# Side-chain preferences of a minibinder against the rice dioxygenase DAO

The target is the Fe2OG dioxygenase domain of DAO, a 2-oxoglutarate-dependent dioxygenase from *Oryza sativa* subsp. *japonica*. Its site consists mainly of β-strands, one of which pairs with the fourth strand of a 91-residue minibinder, while the binder's second helix covers an adjacent, largely hydrophobic surface.

Target sequence: WPCQFRMNRYNYTQDSVGSPGVQVHTDSGFLTVLQEDECVGGLEVLDPAAGEFVPVDPLPGSFVVNVGDVGQAWSNGRLHNVKHRVQCVAAVPRVSIAMFLLAP

Starting binder sequence: MKRLIIKLKKLSDELFRANVYVNGRYVMPMTVTVRRRGNLITWDADVRDFLPSLKRAGLDVDIPDAFKILRAFALSPSSDRDSTVRVTFKQ

The predicted pose of the binder on its target:
Amino acid sequence: WPCQFRMNRYNYTQDSVGSPGVQVHTDSGFLTVLQEDECVGGLEVLDPAAGEFVPVDPLPGSFVVNVGDVGQAWSNGRLHNVKHRVQCVAAVPRVSIAMFLLAP
Amino acid sequence: MKRLIIKLKKLSDELFRANVYVNGRYVMPMTVTVRRRGNLITWDADVRDFLPSLKRAGLDVDIPDAFKILRAFALSPSSDRDSTVRVTFKQ
């Protein structure tokens, strides 16, 4: 199964706080396994019912699993790709690790 | 005790060749790209059969342990030169 590993290091400074880290998007592949920073927040998902972004609070040892655009199409829309973004919330380094499972 | 070593050779400002070793045995290459945008450094590696290849070399790791390897990669001290990532497992 082809996959892509993505290792992000955000070296946020005081000037970065309040700025977007990653703009709103959906993932393009089949499935994403994501380990966000265990202490620094910033990941937000769009609640489609409220039309608002809600934070995903850090939880040490946990993974976030997102369905991608291919995954939604594969399931005939039964699985939903979520819109999400990353906001800079503190002037500290932030690490996130993603494993993108691509189409077979 | 198993030691995983990834040797990174800088080929250009945006490209590294990574060679993976388990207890000194060569396992596989990876092509690694680097992007820099403001305060963000991104390392991307396209791979096939990463965990099965490690298992054939005697290192049987699960998904959380795989992320330990990737996090060590993200904490690498330099995208500007050759470097080495080392991770130890209690197997």

All structures and outcomes here are computational predictions, not laboratory measurements. Each variant edits the template, meaning the best binder so far, and is compared with it.

## 1. F67H

Relative to the template, F67H is predicted to leave complex formation essentially unaffected. Binder Phe67, on the second helix, touches target Val33, Gln35, Phe63, Ile97 and Met99. Histidine loses Val33 and Met99 but keeps the rest, suggesting that a smaller ring can serve. The template is unchanged.

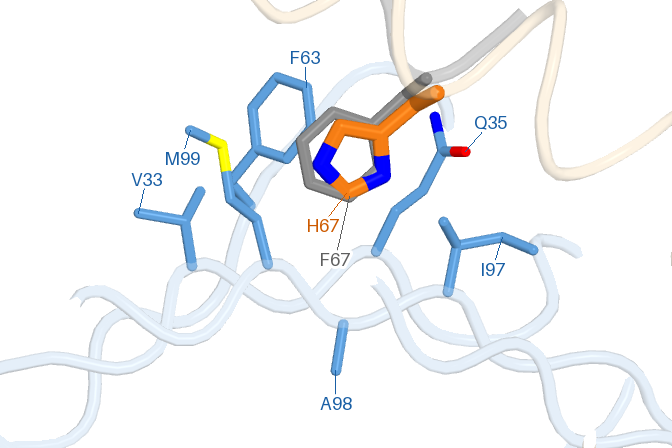
F67H near target Val33, Gln35, Phe63, Ile97 and Met99, with the old side chain gray, the new orange and target residues blue. Only one of the repeated predictions is pictured each time, with dashes for its possible hydrogen bonds; a bond that most other predictions lack is treated as absent in the text.

## 2. N39S+I41V+T42S

Where N39S+I41V+T42S is made, predicted affinity is preserved. The smaller side chains give up a hydrogen bond to target Ser16 and packing against Arg6. Backbone bonds to target Arg9 and Asn11 persist and may matter more. The edits are not retained.

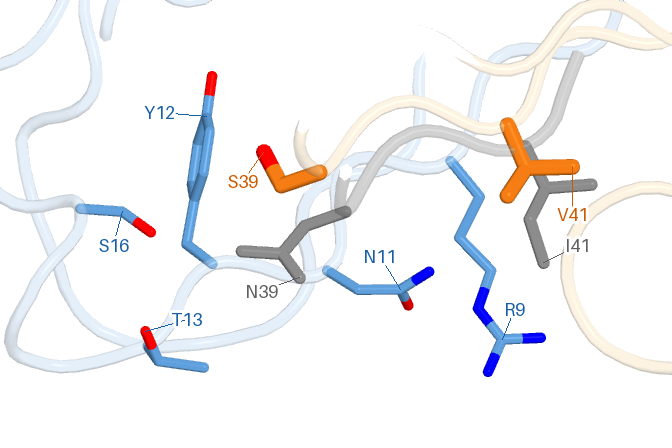
N39S and I41V beside target Arg9, Asn11 and Ser16.

## 3. T42H+D44N+R48F

With T42H+D44N+R48F introduced, computed affinity falls. Binder His42 still reaches target Arg6, and Phe48 still touches target Pro2, but neutral Asn44 loses the salt bridge to Arg6. That missing charge pair is a plausible cause, though it is not isolated. The template stands.

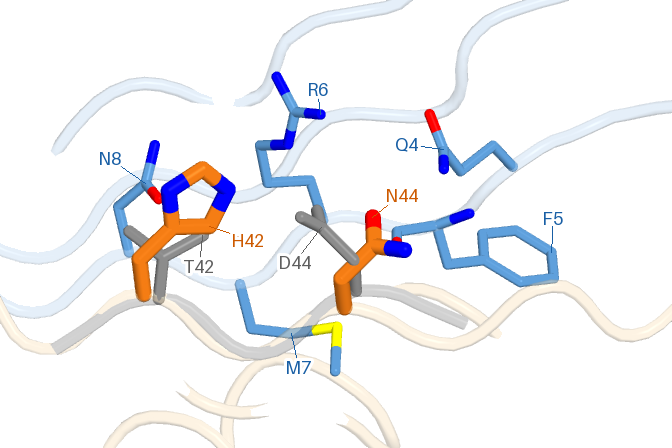
D44N and T42H along target Gln4, Arg6 and Asn8.

## 4. L51F

With L51F, the modelled complex seems more tightly bound. Binder Leu51, on the first helix, has no persistent target contact, whereas phenylalanine reaches target Met99. The larger side chain probably extends the hydrophobic interface. This variant becomes the template.

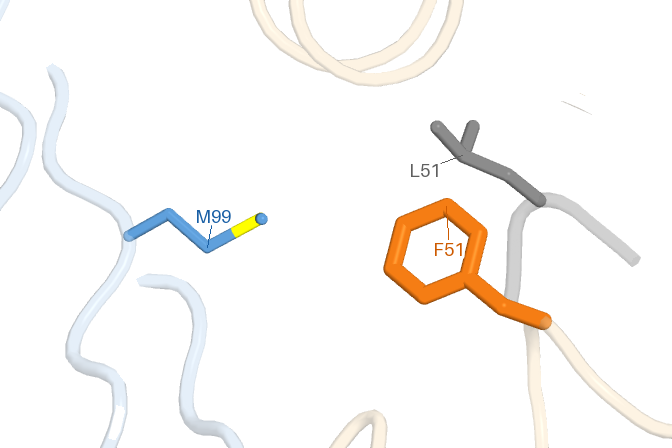
L51F beside target Met99.

## 5. L40T+I41V+A45T

Relative to the template, L40T+I41V+A45T is predicted to disfavor complex formation. Binder Thr40 keeps leucine's contact with target Tyr10 but loses Asn8. Binder Val41 and Thr45 maintain strand pairing, and Thr45 adds packing against target Phe5. Reduced coverage at position 40 may contribute, and the edits are dropped.

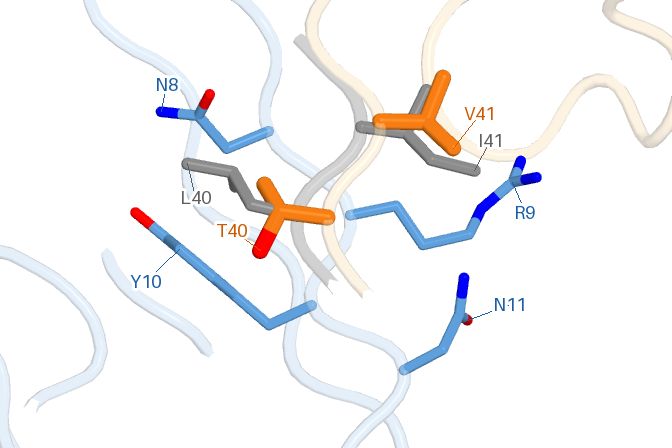
I41V and L40T near target Asn8, Arg9 and Tyr10.

## 6. I41T+A45P+L70F

Where I41T+A45P+L70F is made, expected affinity climbs slightly. Binder Pro45, lacking an amide hydrogen, loses the backbone bond to target Phe5 but rests against Phe5 and Met7. Binder Phe70 meets the same pair, exchanging target Ile97 for Met7, while Thr41 preserves strand pairing. Better packing may outweigh the lost bonding. All three edits enter the template.

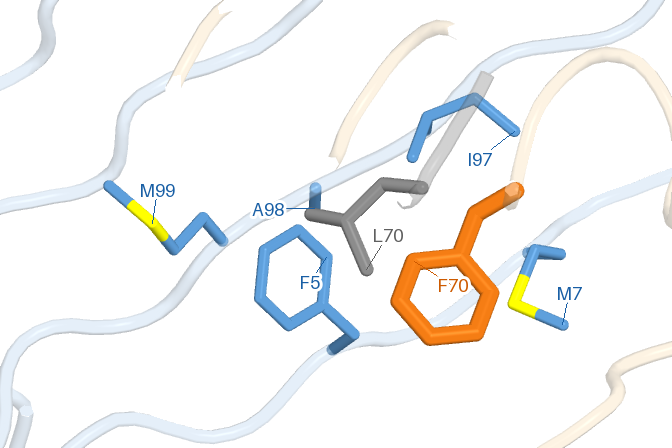
L70F among target Phe5, Met7 and Ile97.

## 7. D44E+I63L+F67Y

With D44E+I63L+F67Y introduced, predicted affinity holds steady. Binder Glu44 conserves the salt bridge to target Arg6, and Leu63 the contact with target Met99. Binder Tyr67 keeps most ring contacts and hydrogen-bonds to the backbone of target Val33. These conservative edits are not carried forward.

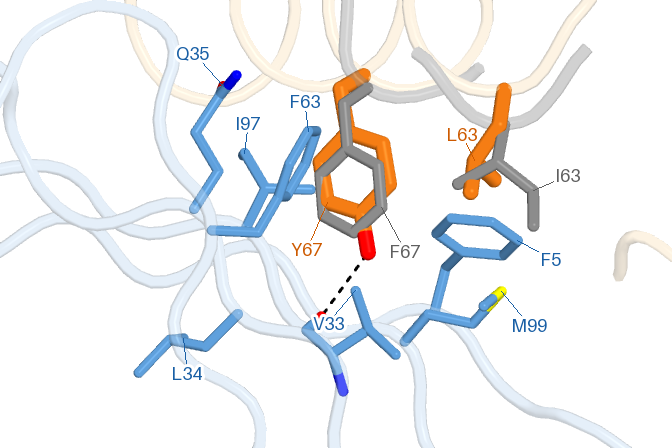
F67Y and I63L near target Phe5, Val33, Phe63 and Met99.

## 8. K68R+F73M+K90N

With K68R+F73M+K90N, the modelled complex seems slightly more tightly bound. Binder Met73 touches target Met7, as phenylalanine does, and positions 68 and 90 make no lasting contact before or after. Elsewhere, binder Thr41 gains a hydrogen bond to target Asn11, and Val47 meets target Phe5. The edited residues' own contacts do not explain the gain. This variant becomes the template.

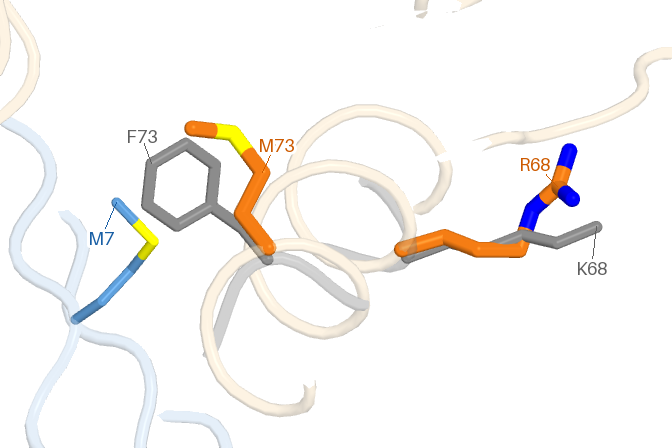
F73M and K68R, shown with target Met7.

## 9. T41V+T42S+F70M

Relative to the template, T41V+T42S+F70M is expected to disfavor complex formation. Binder Val41 loses the bond to target Asn11, although Ser42 gains one to target Asn8. Binder Met70 retains target Phe5 and Met7 and adds Ile97, yet a flexible chain may fit less well than a ring. The template stays.

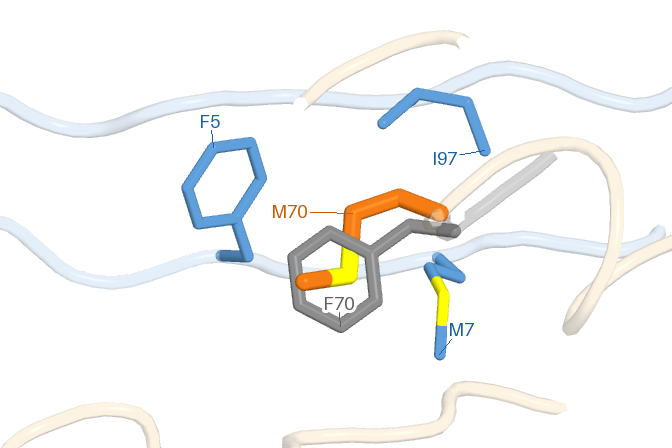
F70M against target Phe5, Met7 and Ile97.

## 10. R35E+F70I+R71I

Where R35E+F70I+R71I is made, computed affinity drops sharply. Binder Glu35 removes a like-charge approach to target Arg6 without forming a salt bridge, and Ile71 keeps the contact with target Ile97. However, binder positions 70, 45 and 73 all lose target Met7, whose uncovering may explain the decline. The edits are discarded.

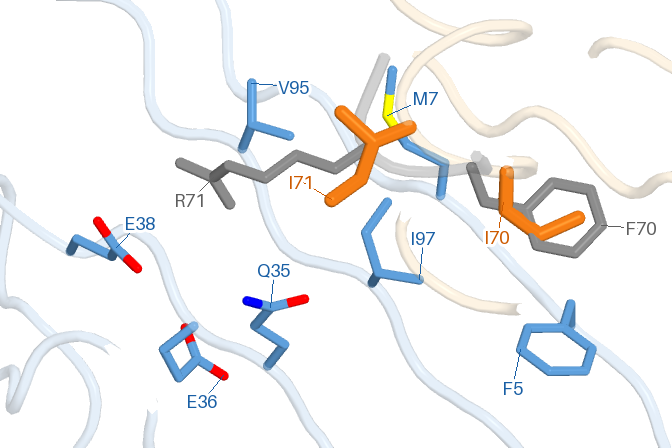
R71I and F70I near target Phe5, Met7, Gln35 and Ile97.

## 11. D49R+V61A+M73V

With D49R+V61A+M73V introduced, modelled affinity holds steady. Binder positions 49 and 61 engage the target in neither form, and Val73 preserves the contact with target Met7, suggesting latitude in hydrophobic size there. The template is kept.

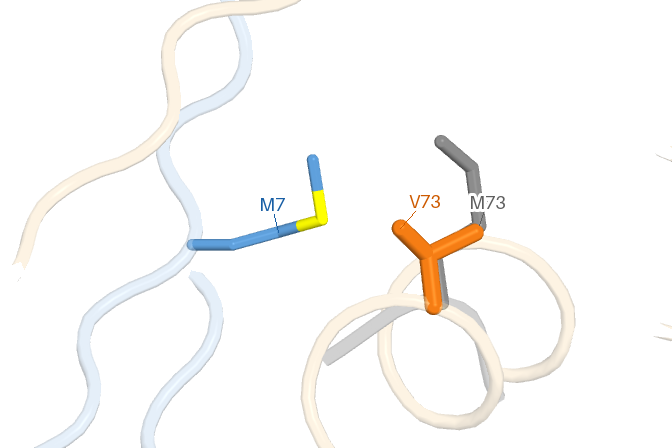
M73V beside target Met7.

## 12. V22L+D44P+L75Y

With V22L+D44P+L75Y, the predicted complex seems slightly more loosely bound. Binder Pro44 only grazes target Phe5 and Arg6, forfeiting the salt bridge. Binder Tyr75 retains target Val95 and adds a hydrogen bond to Asp37, perhaps compensating in part, while position 22 stays off the interface. The edits are not kept.

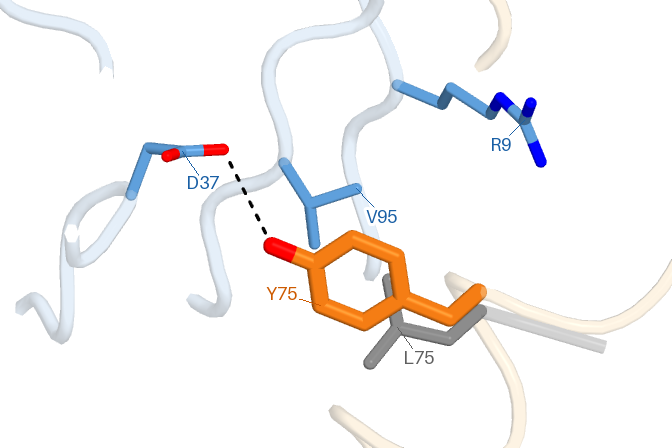
L75Y near target Arg9, Asp37 and Val95.

## 13. L40T+F67V+F70L

Relative to the template, L40T+F67V+F70L is predicted to disfavor complex formation strongly. Binder Val67 no longer reaches target Phe5, Val33 or Met99, and Thr40 again loses target Asn8. Although binder Leu70 still touches target Phe5 and Met7, removing two rings probably leaves this surface poorly filled. The template stands.

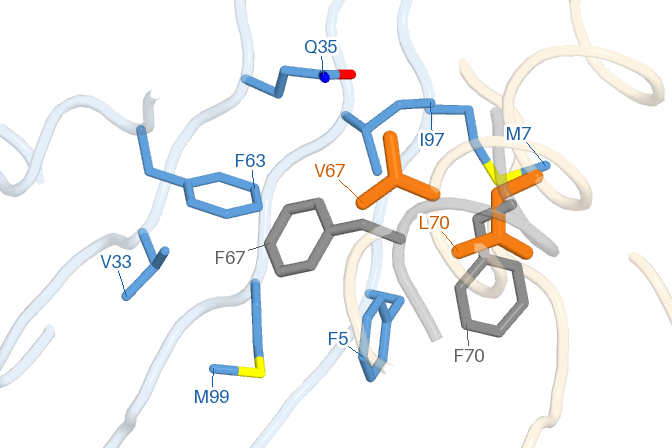
F67V and F70L over target Phe5, Met7, Phe63 and Ile97.

## 14. R3E+T41V+P45S

Where R3E+T41V+P45S is made, expected affinity is preserved. Binder Ser45 trades proline's packing for a restored backbone bond to target Phe5, and Val47 pairs again with target Cys3. Binder Val41 loses the bond to target Asn11, and position 3 has no steady partner. Gains and losses may cancel, and the template is unchanged.

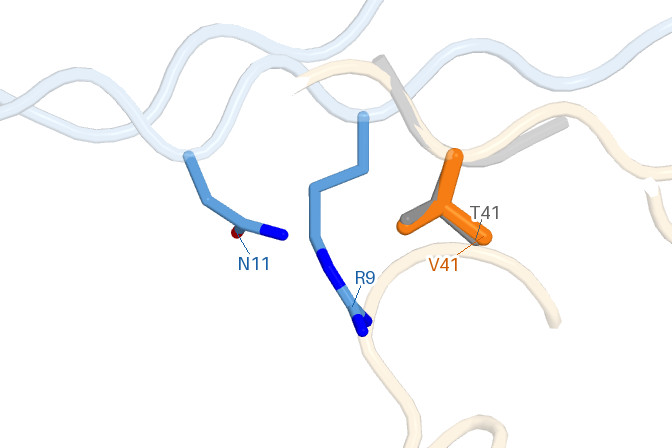
T41V beside target Arg9 and Asn11.

## 15. T41D+T42G+F67S

With T41D+T42G+F67S introduced, predicted affinity falls steeply. Binder Asp41 keeps threonine's hydrogen bonds, but Gly42 loses target Arg6 and may loosen the strand. Small, polar Ser67 contacts only target Gln35 and Phe63, probably exposing hydrophobic surface. None of the edits is retained.

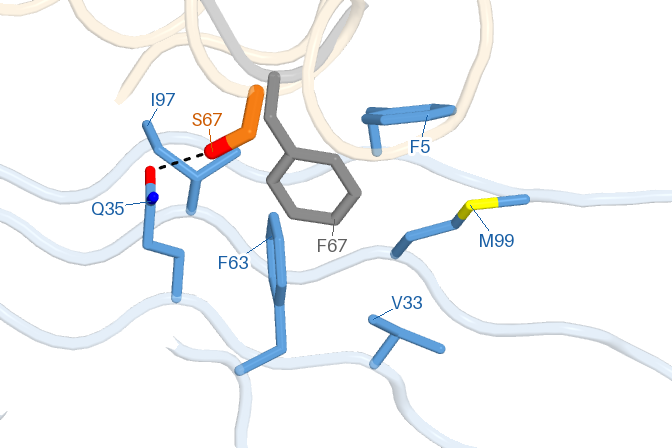
F67S among target Phe5, Val33, Gln35, Phe63, Ile97 and Met99.

## 16. L40T+I63R+F67M

With L40T+I63R+F67M, the modelled complex seems more loosely bound. Binder Met67 loses target Val33 and Met99, Thr40 loses target Asn8, and Arg63 keeps target Met99 but brings a charge near it. Any of these could contribute. The template stays.

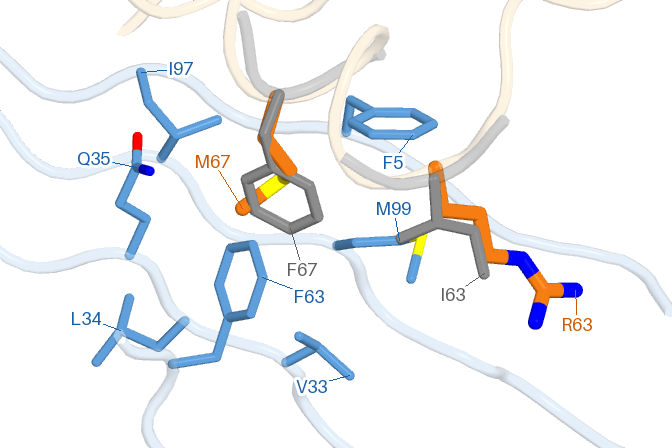
F67M and I63R near target Val33, Phe63, Ile97 and Met99.

## 17. T42H+W43A+R71Y

Relative to the template, T42H+W43A+R71Y is predicted to leave complex formation about the same. Binder Ala43 keeps its backbone bond and packing with target Met7 but loses Arg9, while His42 adds a bond to target Asn8. Binder Tyr71 extends beyond target Ile97 to Gln35, Asp37, Glu38 and Val95, possibly offsetting the missing tryptophan. The edits are not adopted.

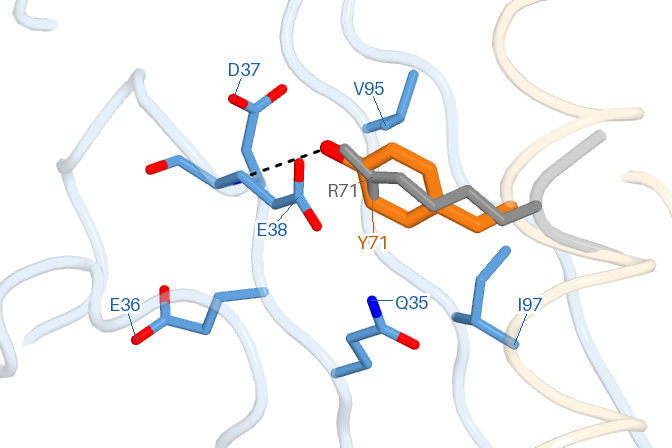
R71Y near target Gln35, Asp37, Glu38, Val95 and Ile97.

## The best design and the target's preferences

Variant 8 is the best overall. It carries I41T+A45P+L51F+K68R+L70F+F73M+K90N and ranks far above the starting binder, although its interface is predicted with only moderate confidence.

Final binder sequence: MKRLIIKLKKLSDELFRANVYVNGRYVMPMTVTVRRRGNLTTWDPDVRDFFPSLKRAGLDVDIPDAFRIFRAMALSPSSDRDSTVRVTFNQ

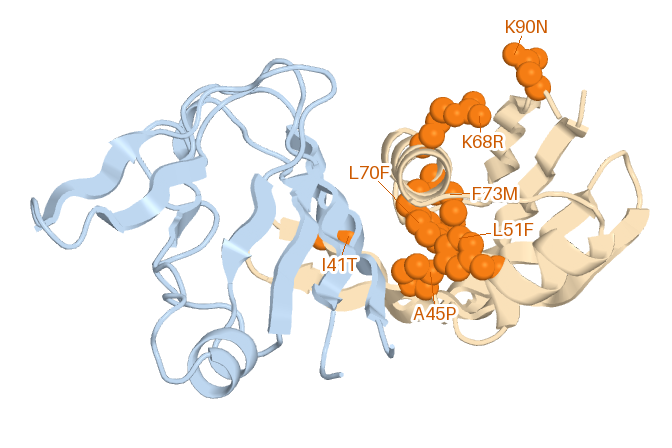
The final complex, with the target pale blue, the binder pale orange and side chains that differ from the start as orange spheres.

The predictions favor a binder strand paired with the backbone of target Met7, Arg9 and Asn11. Along it, they favor leucine at binder position 40, against target Asn8 and Tyr10, and an acidic residue at 44, opposite target Arg6. Binder positions 41, 42 and 45 accept several side chains.

Over the target's hydrophobic surface around Phe5, Met7, Phe63, Ile97 and Met99, the predictions favor phenylalanine at binder positions 51 and 70, an aromatic ring at 67, and a hydrophobic residue at 73. They argue against threonine at 40, loss of charge at 44, non-aromatic residues at 67 or 70, and uncovering target Met7. Only L51F and F67H are examined alone, so the other preferences are inferences from combined edits.